The site on archaeal peptidyl-tRNA hydrolase posed a problem of mixed chemistry. Glycine-rich loops offered backbone groups and a few nonpolar side chains, while a neighbouring helix carried both acidic and basic residues. An antibody Fv had to complement both surfaces at once and repay the cost of stripping water from their polar groups.

Target sequence: MKQAIVARTDIGMGQGKLAAQVAHASLSAYEKADSQLRRQWKDGGQKKVVLKGESERQLHELAEIADSDGIPNALVRDAGHTQLEPGTVTALAVGPAADDRVDRVTGDLSLF

Starting Fv: VH: QVQLVQSGAEVKKPGASVKVSCKAFGYTDTDDSIHWVRQAPGQGLEWVGWINIEQGEVNYAQKFQGRVTMTRDTSISTAYMELSRLRSDDTAVYYCARQGHDSGVLSIWGQGTMVTVSS VL: DIQMTQSPSSVSASVGDRVTIACRASESIGFALNWYQQRPGKAPQLLIYAASKLASGVPSRFSGSGSGTDFTLTINSLQPEDFATYYCQQTFDAVRTFGGGTKLEIK

Predicted starting complex, target first:
Amino acid sequence: MKQAIVARTDIGMGQGKLAAQVAHASLSAYEKADSQLRRQWKDGGQKKVVLKGESERQLHELAEIADSDGIPNALVRDAGHTQLEPGTVTALAVGPAADDRVDRVTGDLSLF
Amino acid sequence: QVQLVQSGAEVKKPGASVKVSCKAFGYTDTDDSIHWVRQAPGQGLEWVGWINIEQGEVNYAQKFQGRVTMTRDTSISTAYMELSRLRSDDTAVYYCARQGHDSGVLSIWGQGTMVTVSS
Amino acid sequence: DIQMTQSPSSVSASVGDRVTIACRASESIGFALNWYQQRPGKAPQLLIYAASKLASGVPSRFSGSGSGTDFTLTINSLQPEDFATYYCQQTFDAVRTFGGGTKLEIK
């Protein structure tokens, strides 16, 4: 069980903003997981990896792949909390899910 | 205040290369990416590419792929853009611009470097 | 690369006028659009980011709107310092692109 969080490197987030956006994405994706996935991930120590994202387009593409595979995921915006509000897309969390399922979505990305 | 100061104007012949420097002055507490944007006389802005200063990763517009190389020297806070196999239509002012905080905007611009390519 | 089309290419207006400038993307870019102002002989300056958010220090007479493929910059009550060229830029893709520009001239 793991969660992969894709944080953008192309927008110049400061360390505090990056940490907050990663935390927000992690929680939001966890809230979309069913109770069995939540329990398994929590009991396993909440393994997380933070990966580099190159663009807003990439994050949307990864989210679409995760959705089509039935993997809980959340896309986070800095200044808005709905996709209809203006705001910079900053991070995407994929999972919690089985390691091999998460890797099929994000396995080609580099660690942050 | 953060400032970007570019190297001086250059005159080159077709087929040569040019390397433009962009030195950053002043303190910043964020990761830097330097973008390069050019403007031919009387024309609009054209994005050339960018370099992540900390990691050295680059992205180039397809038009410049294979002719442009972006590098940096973090010890002197300087980014470089080298354009090879110059043509007359590469004549332009070349700007460096620093990416602003948290939104990827180009908030700080260098003064521009005129590169003239003529026989 | 994403193509950005601006219209009009130039516009003549008087101080106090209201001007609108359009920018169209070749595919949906959400809200990932910036507007820049360039005065003659100067480097560009940021006006608007994320389609509608004013950059620090930009007067409230400037506004941006739109999403997806169609975006608008509006300048209410033009001032003498607003006569410049305006560029949109998409930031949706890792490879950025600018629009062709709109030159705003004094009538």
């Amino acid at each position: 069980m793991k969660q992969a969080i894709v944080a953008r490197t192309d927008i110049g987030m400061g360390q505090g903003k990056l940490a907050a956006q990663v935390a927000h994405a992690s929680l939001s994706a966890y809230e979309k997981a069913d109770s069995q996935l939540r329990r398994q991930w929590k009991d396993g120590g909440q393994k997380k990896v933070v990966l580099k994202g190159e663009s807003e387009r990439q994050l949307h593409e990864l989210a679409e792949i995760a959705d089509s595979d039935g993997i809980p995921n959340a896309l986070v915006r800095d200044a808005g909390h709905t996709q209809l509000e203006p705001g910079t897309v900053t991070a995407l969390a994929v999972g919690p899910a089985a390691d091999d399922r998460v890797d099929r979505v994000t396995g080609d990305l580099s660690l942050f | 205040q953060v400032q970007l100061v570019q190297s001086g104007a250059e005159v080159k012949k077709p087929g040569a290369s040019v390397k433009v420097s962009c030195k950053a002055f002043g303190y910043t507490d964020t990761d830097d990416s330097i973008h390069w944007v050019r403007q031919a006389p009387g024309q609009g802005l054209e994005w050339v590419g960018w370099i992540n200063i900390e990691q050295g990763e680059v992205n180039y517009a397809q038009k410049f792929q294979g002719r442009v190389t972006m590098t940096r020297d973090t010890s002197i806070s300087t980014a470089y853009m080298e354009l090879s196999r110059l043509r007359s239509d590469d004549t332009a002012v070349y700007y460096c611009a620093r990416q602003g905080h948290d939104s990827g905007v180009l908030s700080i611009w260098g003064q521009g470097t005129m590169v003239t390519v003529s026989s | 690369d994403i193509q950005m089309t601006q219209s009009p290419s130039s516009v003549s207006a008087s101080v106090g006028d209201r001007v609108t400038i359009a920018c169209r993307a070749s595919e949906s870019i959400g809200f990932a659009l910036n507007w820049y102002q360039q005065r003659p002989g100067k480097a560009p300056q940021l006006l608007i980011y994320a389609a509608s958010k004013l950059a620090s220090g930009v007067p409230s007479r400037f506004s941006g709107s739109g999403s997806g493929t169609d975006f608008t910059l509006t300048i209410n009550s033009l001032q003498p310092e607003d006569f410049a060229t305006y560029y949109c830029q998409q930031t949706f893709d890792a490879v950025r692109t600018f629009g062709g520009g709109t030159k705003l001239e004094i009538k």

All statements about binding rest on computed assessments of predicted structures, and nothing was measured. Numbering is sequential along each chain. Binder residues are prefixed VH or VL, and unprefixed residues belong to the target.

## Round 1

The predicted change in binding for VH Q55D with VL F92Y was negligible. In CDR-H2, VH D55 exchanged a hydrogen bond and packing against K52 for a salt bridge. In CDR-L3, VL Y92 lay against E56, R57 and H60, as phenylalanine had. The starting design was retained.

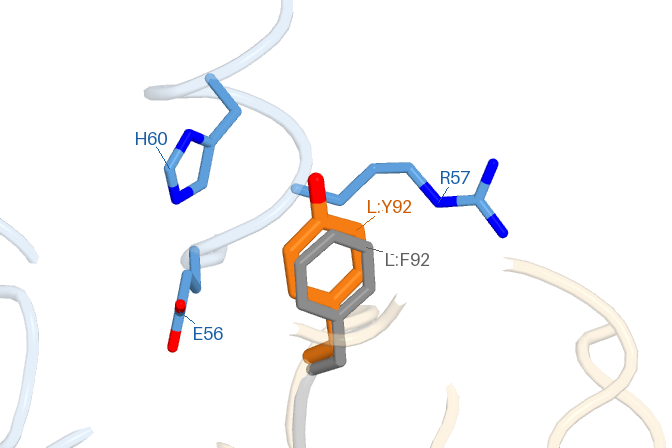
VL F92Y beside E56, R57 and H60, with the old side chain gray, the new one orange and target residues blue. Dashes in these pictures mark polar contacts in a single prediction; the discussion ignores those that don't recur across predictions.

## Round 2

Put simply, VH D102G with VH S103T left the modelled binder sticking about as before. Glycine gave up a salt bridge to K17, but both CDR-H3 positions kept their backbone hydrogen bonds to I11, and CDR-H2 gained bonds to T9, perhaps in compensation. Neither mutation was kept.

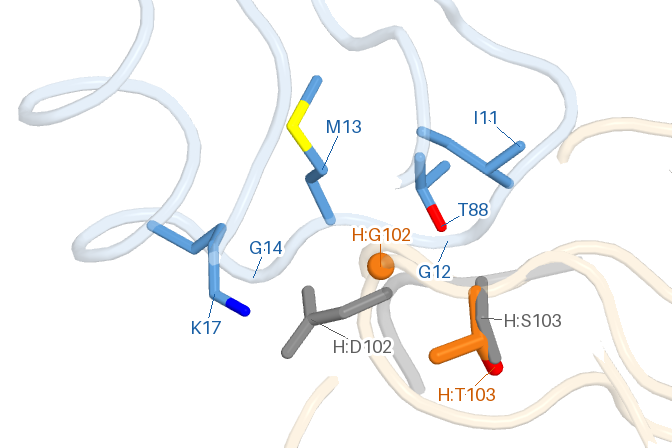
VH D102G and VH S103T near I11, G12, G14 and K17.

## Round 3

Owing to VH S33L and VH Q99R, the predicted complex strengthened. In CDR-H1, leucine packed against D10, where serine had made no steady contact. In CDR-H3, glutamine's contacts with D10 and I11 gave way to an arginine resting on G12 and hydrogen-bonding to its backbone. Fuller coverage of this target loop probably helped, though the two contributions were not separated. Both mutations were carried forward.

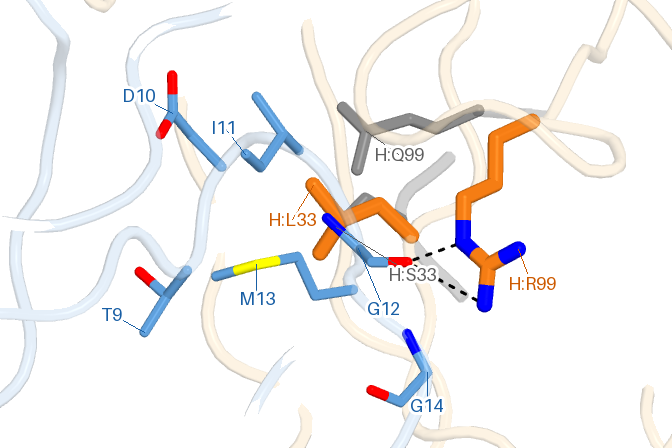
VH Q99R and VH S33L along the loop from T9 to G14.

## Round 4

For VH D32H with VL T91R, the computed change in binding was a large decrease. The original residues had only grazed G12 and R8, respectively, and the variant could not be placed reliably, so the cause remained unclear. Both mutations were dropped.

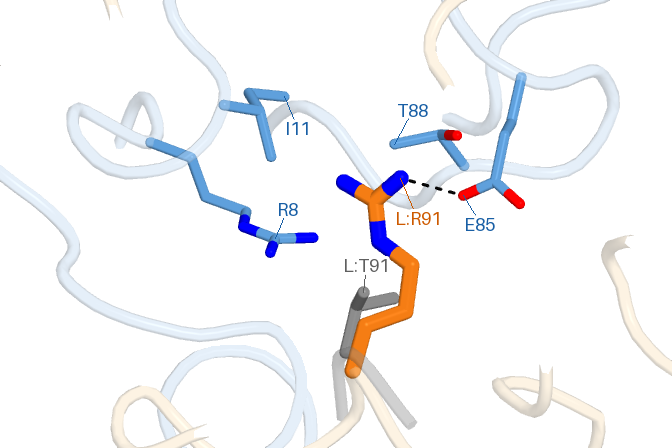
VL T91R near R8, I11, E85 and T88.

## Round 5

VH G104K and VL K53S were predicted to make the binder stick far less tightly. The glycine had hydrogen-bonded to the backbone of I11, and the CDR-L2 lysine to that of A79. No dependable pose emerged, leaving crowding near I11 and loss of the lysine's bond as conjectures. The pair was discarded.

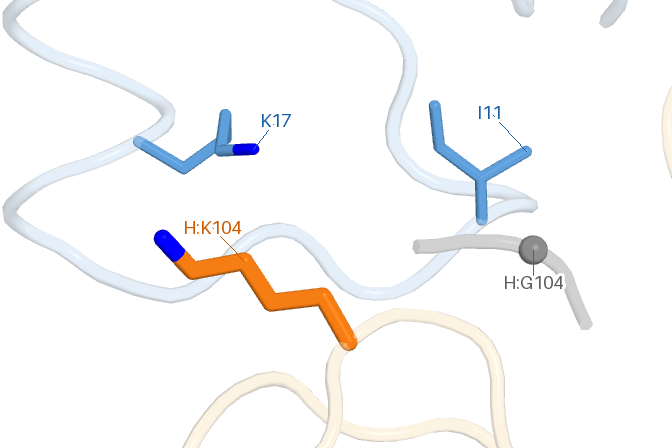
VH G104K near I11 and K17, with the variant laid onto the earlier design's pose.

## Round 6

With VL L54Y and VL D93F, the modelled complex weakened sharply, and neither was kept. The leucine had lacked a steady contact, whereas the aspartate had formed a salt bridge with R57. Phenylalanine cannot supply that charge, a plausible cause, although the variant's placement was uncertain.

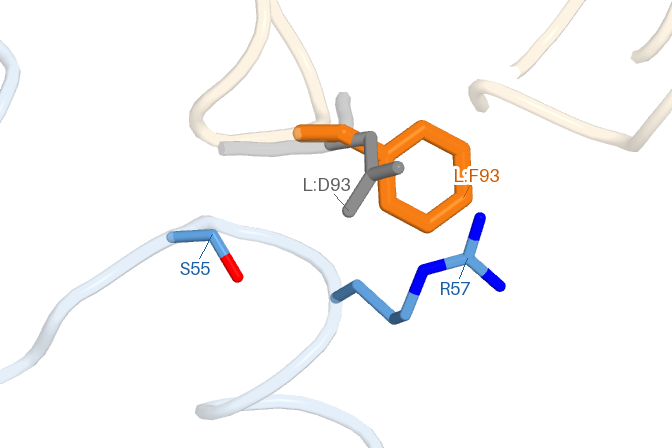
VL D93F near S55 and R57, with the variant superimposed on the earlier pose.

## Round 7

The expected effect of VH S103H with VL I29K was a large fall in binding. The serine had packed against I11, while the isoleucine only brushed E56. Histidine may have been too bulky beside I11, but no trustworthy pose was available to show this. The round 3 design remained the best so far.

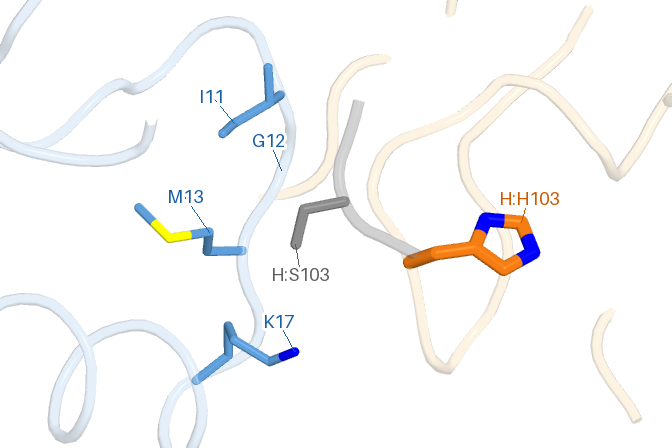
VH S103H near I11, M13 and K17, with the variant overlaid on the earlier pose.

## Round 8

In plain terms, VH S103T with VL F92Y made the modelled binder hold far less tightly. Tyrosine preserved the helix contacts, but threonine scarcely reached I11. The pose shifted, and hydrogen bonds from VL K53 to A79 and VL R96 to D10 disappeared. Each mutation had appeared in a neutral pair earlier, suggesting that context mattered. Neither was adopted.

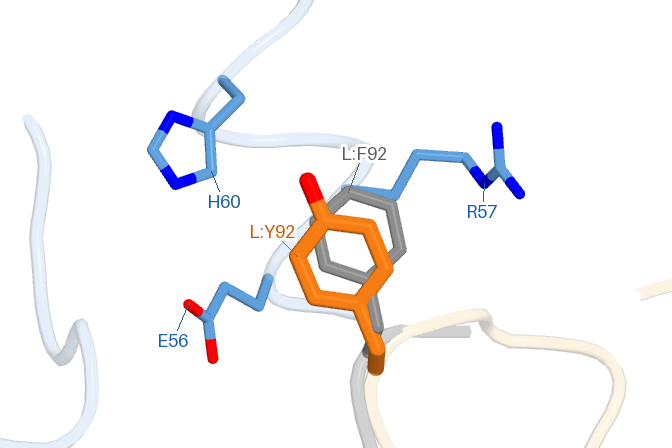
VL F92Y with E56, R57 and H60.

## Round 9

Owing to VL A32K and VL Y49S, the predicted complex became much weaker. The alanine had lightly touched E56, and the framework tyrosine H81. With no reliable pose for the variant, these marginal contacts did not explain the loss. The pair was set aside.

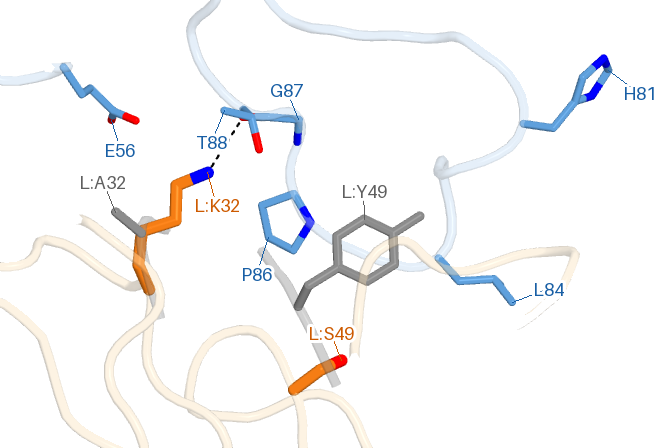
VL A32K and VL Y49S near E56, H81 and P86.

## Round 10

For VH S103Y with VL T91W, the predicted change in binding was a steep decrease. Tyrosine reached beyond I11 to M13, D78 and T88, and tryptophan packed against I11 and T88. However, VH G104 lost its backbone bond to I11, and VL K53 its bond to A79. The added packing apparently could not compensate, and both mutations were dropped.

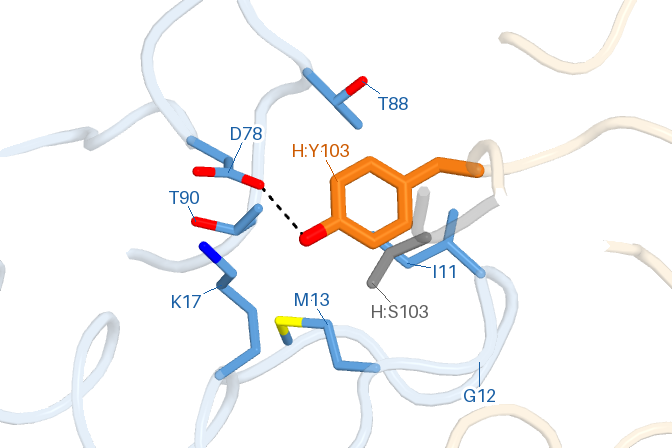
VH S103Y among I11, M13, D78 and T88.

## Round 11

Put simply, VL G30R with VL F92Y was predicted to make the binder stick far more tightly. Where glycine had made no steady contact, the CDR-L1 arginine packed against H60, hydrogen-bonded to it and formed a salt bridge with E64. VL Y92 kept the backbone bonds to E56 and R57 but no longer touched H60. Arginine's reach and charge seemed to suit this helix, and the double mutant became the best design so far.

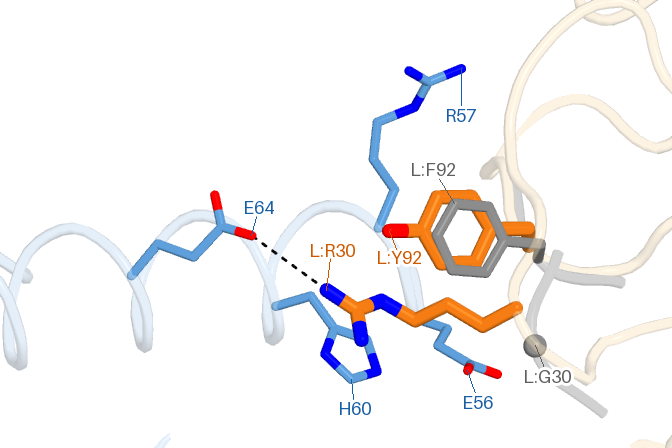
VL F92Y and VL G30R beside E56, R57, H60 and E64.

## Round 12

With VH G104V and VL V95P, the computed complex weakened greatly. VH V104 packed against I11, D78 and T88, but glycine's backbone bond to I11 vanished, as did the contacts of VH S103 with I11 and T88. VL position 95 made no steady contact in either form. A branched side chain may have displaced CDR-H3, though proline could also have strained CDR-L3. Neither was retained.

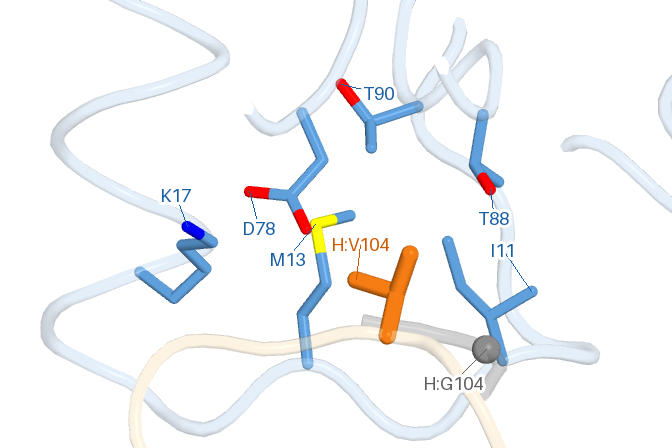
VH G104V near I11, D78 and T88, with the old binder laid onto the new pose.

## Round 13

The modelled change in binding for VH S103Y with VL R96N was a large decrease. Tyrosine again spread across more of the target, but asparagine lost arginine's salt bridge and hydrogen bond to D10. Removing a positive charge near R8 evidently did not offset that loss or the cost of tyrosine's bulk. The pair was rejected.

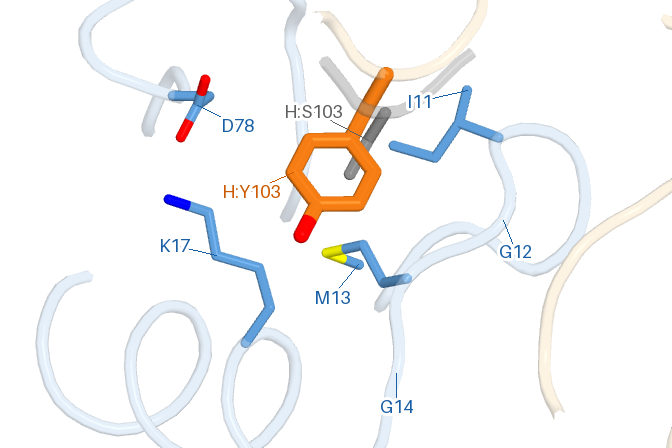
VH S103Y among I11, G12, M13, K17 and D78.

## Round 14

VL S52G with VL Y92F left the binder sticking about as before in the prediction. Glycine lost only a glancing contact with E85, and phenylalanine reproduced tyrosine's interactions with E56 and R57. The hydroxyl therefore seemed dispensable, pointing to VL G30R as the source of the round 11 gain. The best design so far was unchanged.

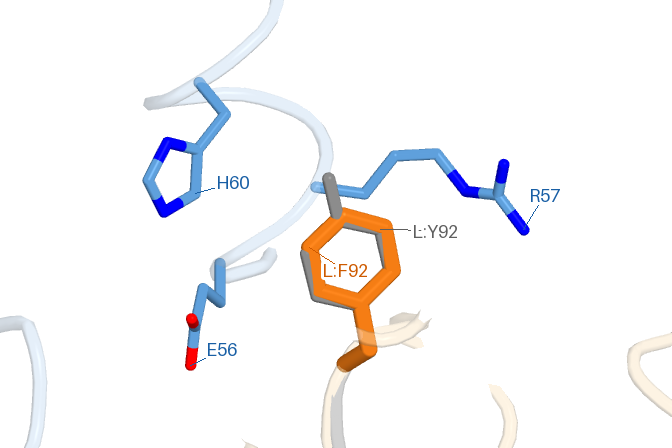
VL Y92F beside E56, R57 and H60.

## Round 15

Owing to VL R30Y and VL F31V, the modelled complex weakened markedly. Tyrosine still lay against H60 but lacked arginine's hydrogen bond and its salt bridge to E64, while valine gained packing against P86. Packing alone appeared a poor substitute for polar contacts with the helix. Both mutations were discarded.

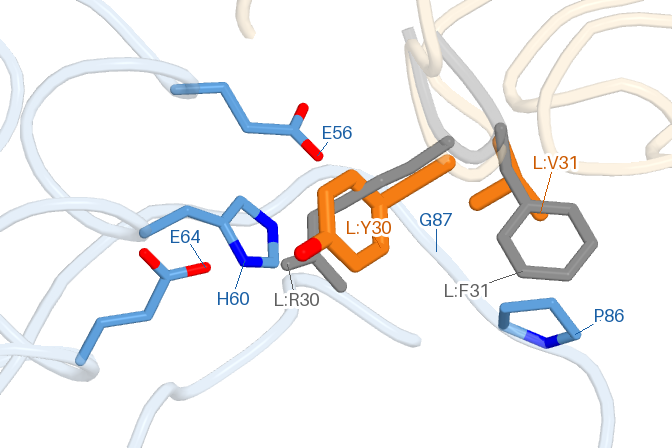
VL R30Y and VL F31V near H60, E64 and P86.

## Round 16

For VH S103T with VH L106F, the predicted change in binding was a decrease. Threonine lost serine's contacts with I11 and T88, and VH G104 lost its bond to I11. VH position 106 had no steady contact before or after. Either enlargement could have disturbed CDR-H3, and neither was kept.

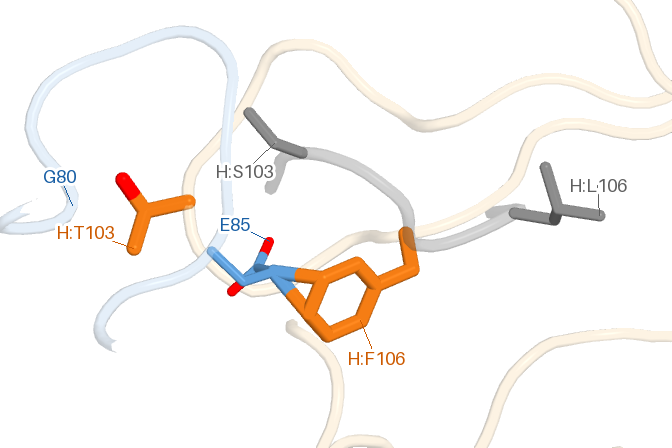
VH S103T and VH L106F with G80 and E85, the old binder being laid onto the new pose.

## Round 17

In short, VH L33V with VH G104F made the modelled binder stick less tightly. Leucine had covered D10, I11 and G12, whereas the shorter valine reached only D10. Phenylalanine gained packing around I11 but, as in round 12, glycine's backbone bond and the VH S103 contacts disappeared. The salt bridge from VL R30 to E64 also broke. These losses probably outweighed the gains, and the pair was dropped.

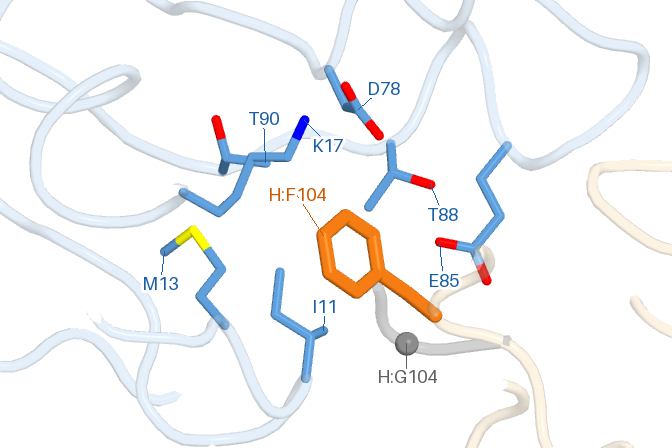
VH G104F among I11, M13, D78 and T88.

## Round 18

With VL R30N and VL A32Y, the predicted complex weakened severely. Tyrosine packed against and hydrogen-bonded to E56, which alanine had merely grazed, but asparagine engaged neither H60 nor E64. The pose shifted, and CDR-H3 lost contacts with G12, I11 and T88. Removing the arginine plausibly contributed, and neither mutation was adopted.

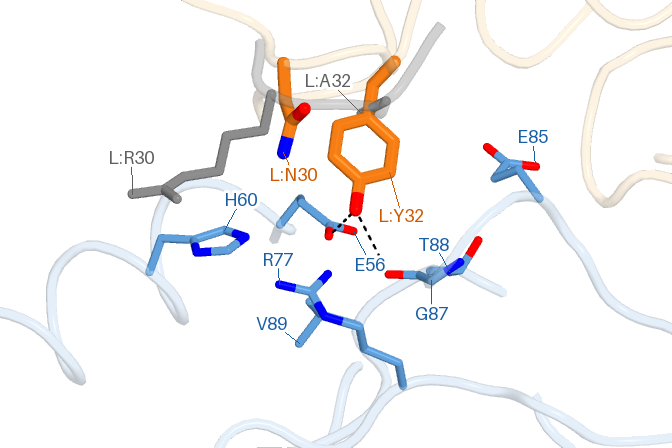
VL A32Y and VL R30N near E56, H60 and T88.

## The resulting design

The overall best design came from round 11 and carried VH S33L, VH Q99R, VL G30R and VL F92Y. It had a confidently modelled interface and was predicted to bind far better than the starting Fv.

Final sequence: VH: QVQLVQSGAEVKKPGASVKVSCKAFGYTDTDDLIHWVRQAPGQGLEWVGWINIEQGEVNYAQKFQGRVTMTRDTSISTAYMELSRLRSDDTAVYYCARRGHDSGVLSIWGQGTMVTVSS VL: DIQMTQSPSSVSASVGDRVTIACRASESIRFALNWYQQRPGKAPQLLIYAASKLASGVPSRFSGSGSGTDFTLTINSLQPEDFATYYCQQTYDAVRTFGGGTKLEIK

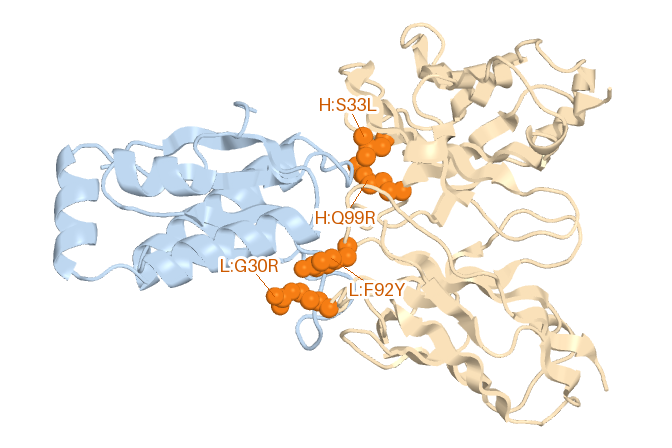
The whole final complex, with the target pale blue, the binder pale orange and side chains that differ from the start as orange spheres.

The predictions favored a binder that held both the D10 to G12 loop and the helix. At the loop, this meant nonpolar packing from VH L33 and VH W50, arginines at VH 99 and VL 96 for G12 and D10, and small residues at VH 103 and VH 104 that let the backbone approach closely. At the helix, it meant a long, positive side chain at VL 30 for H60 and E64, acidic VL E27 and VL D93 for R57, and either phenylalanine or tyrosine at VL 92.

Because mutations came in pairs, individual assignments remained inferences. With that caveat, the predictions argued against enlarging VH S103, VH G104, VL A32 or VL T91, and against removing the charges of VL R30, VL D93 or VL R96. They favored preserving backbone hydrogen bonds and salt bridges over adding packing at their expense.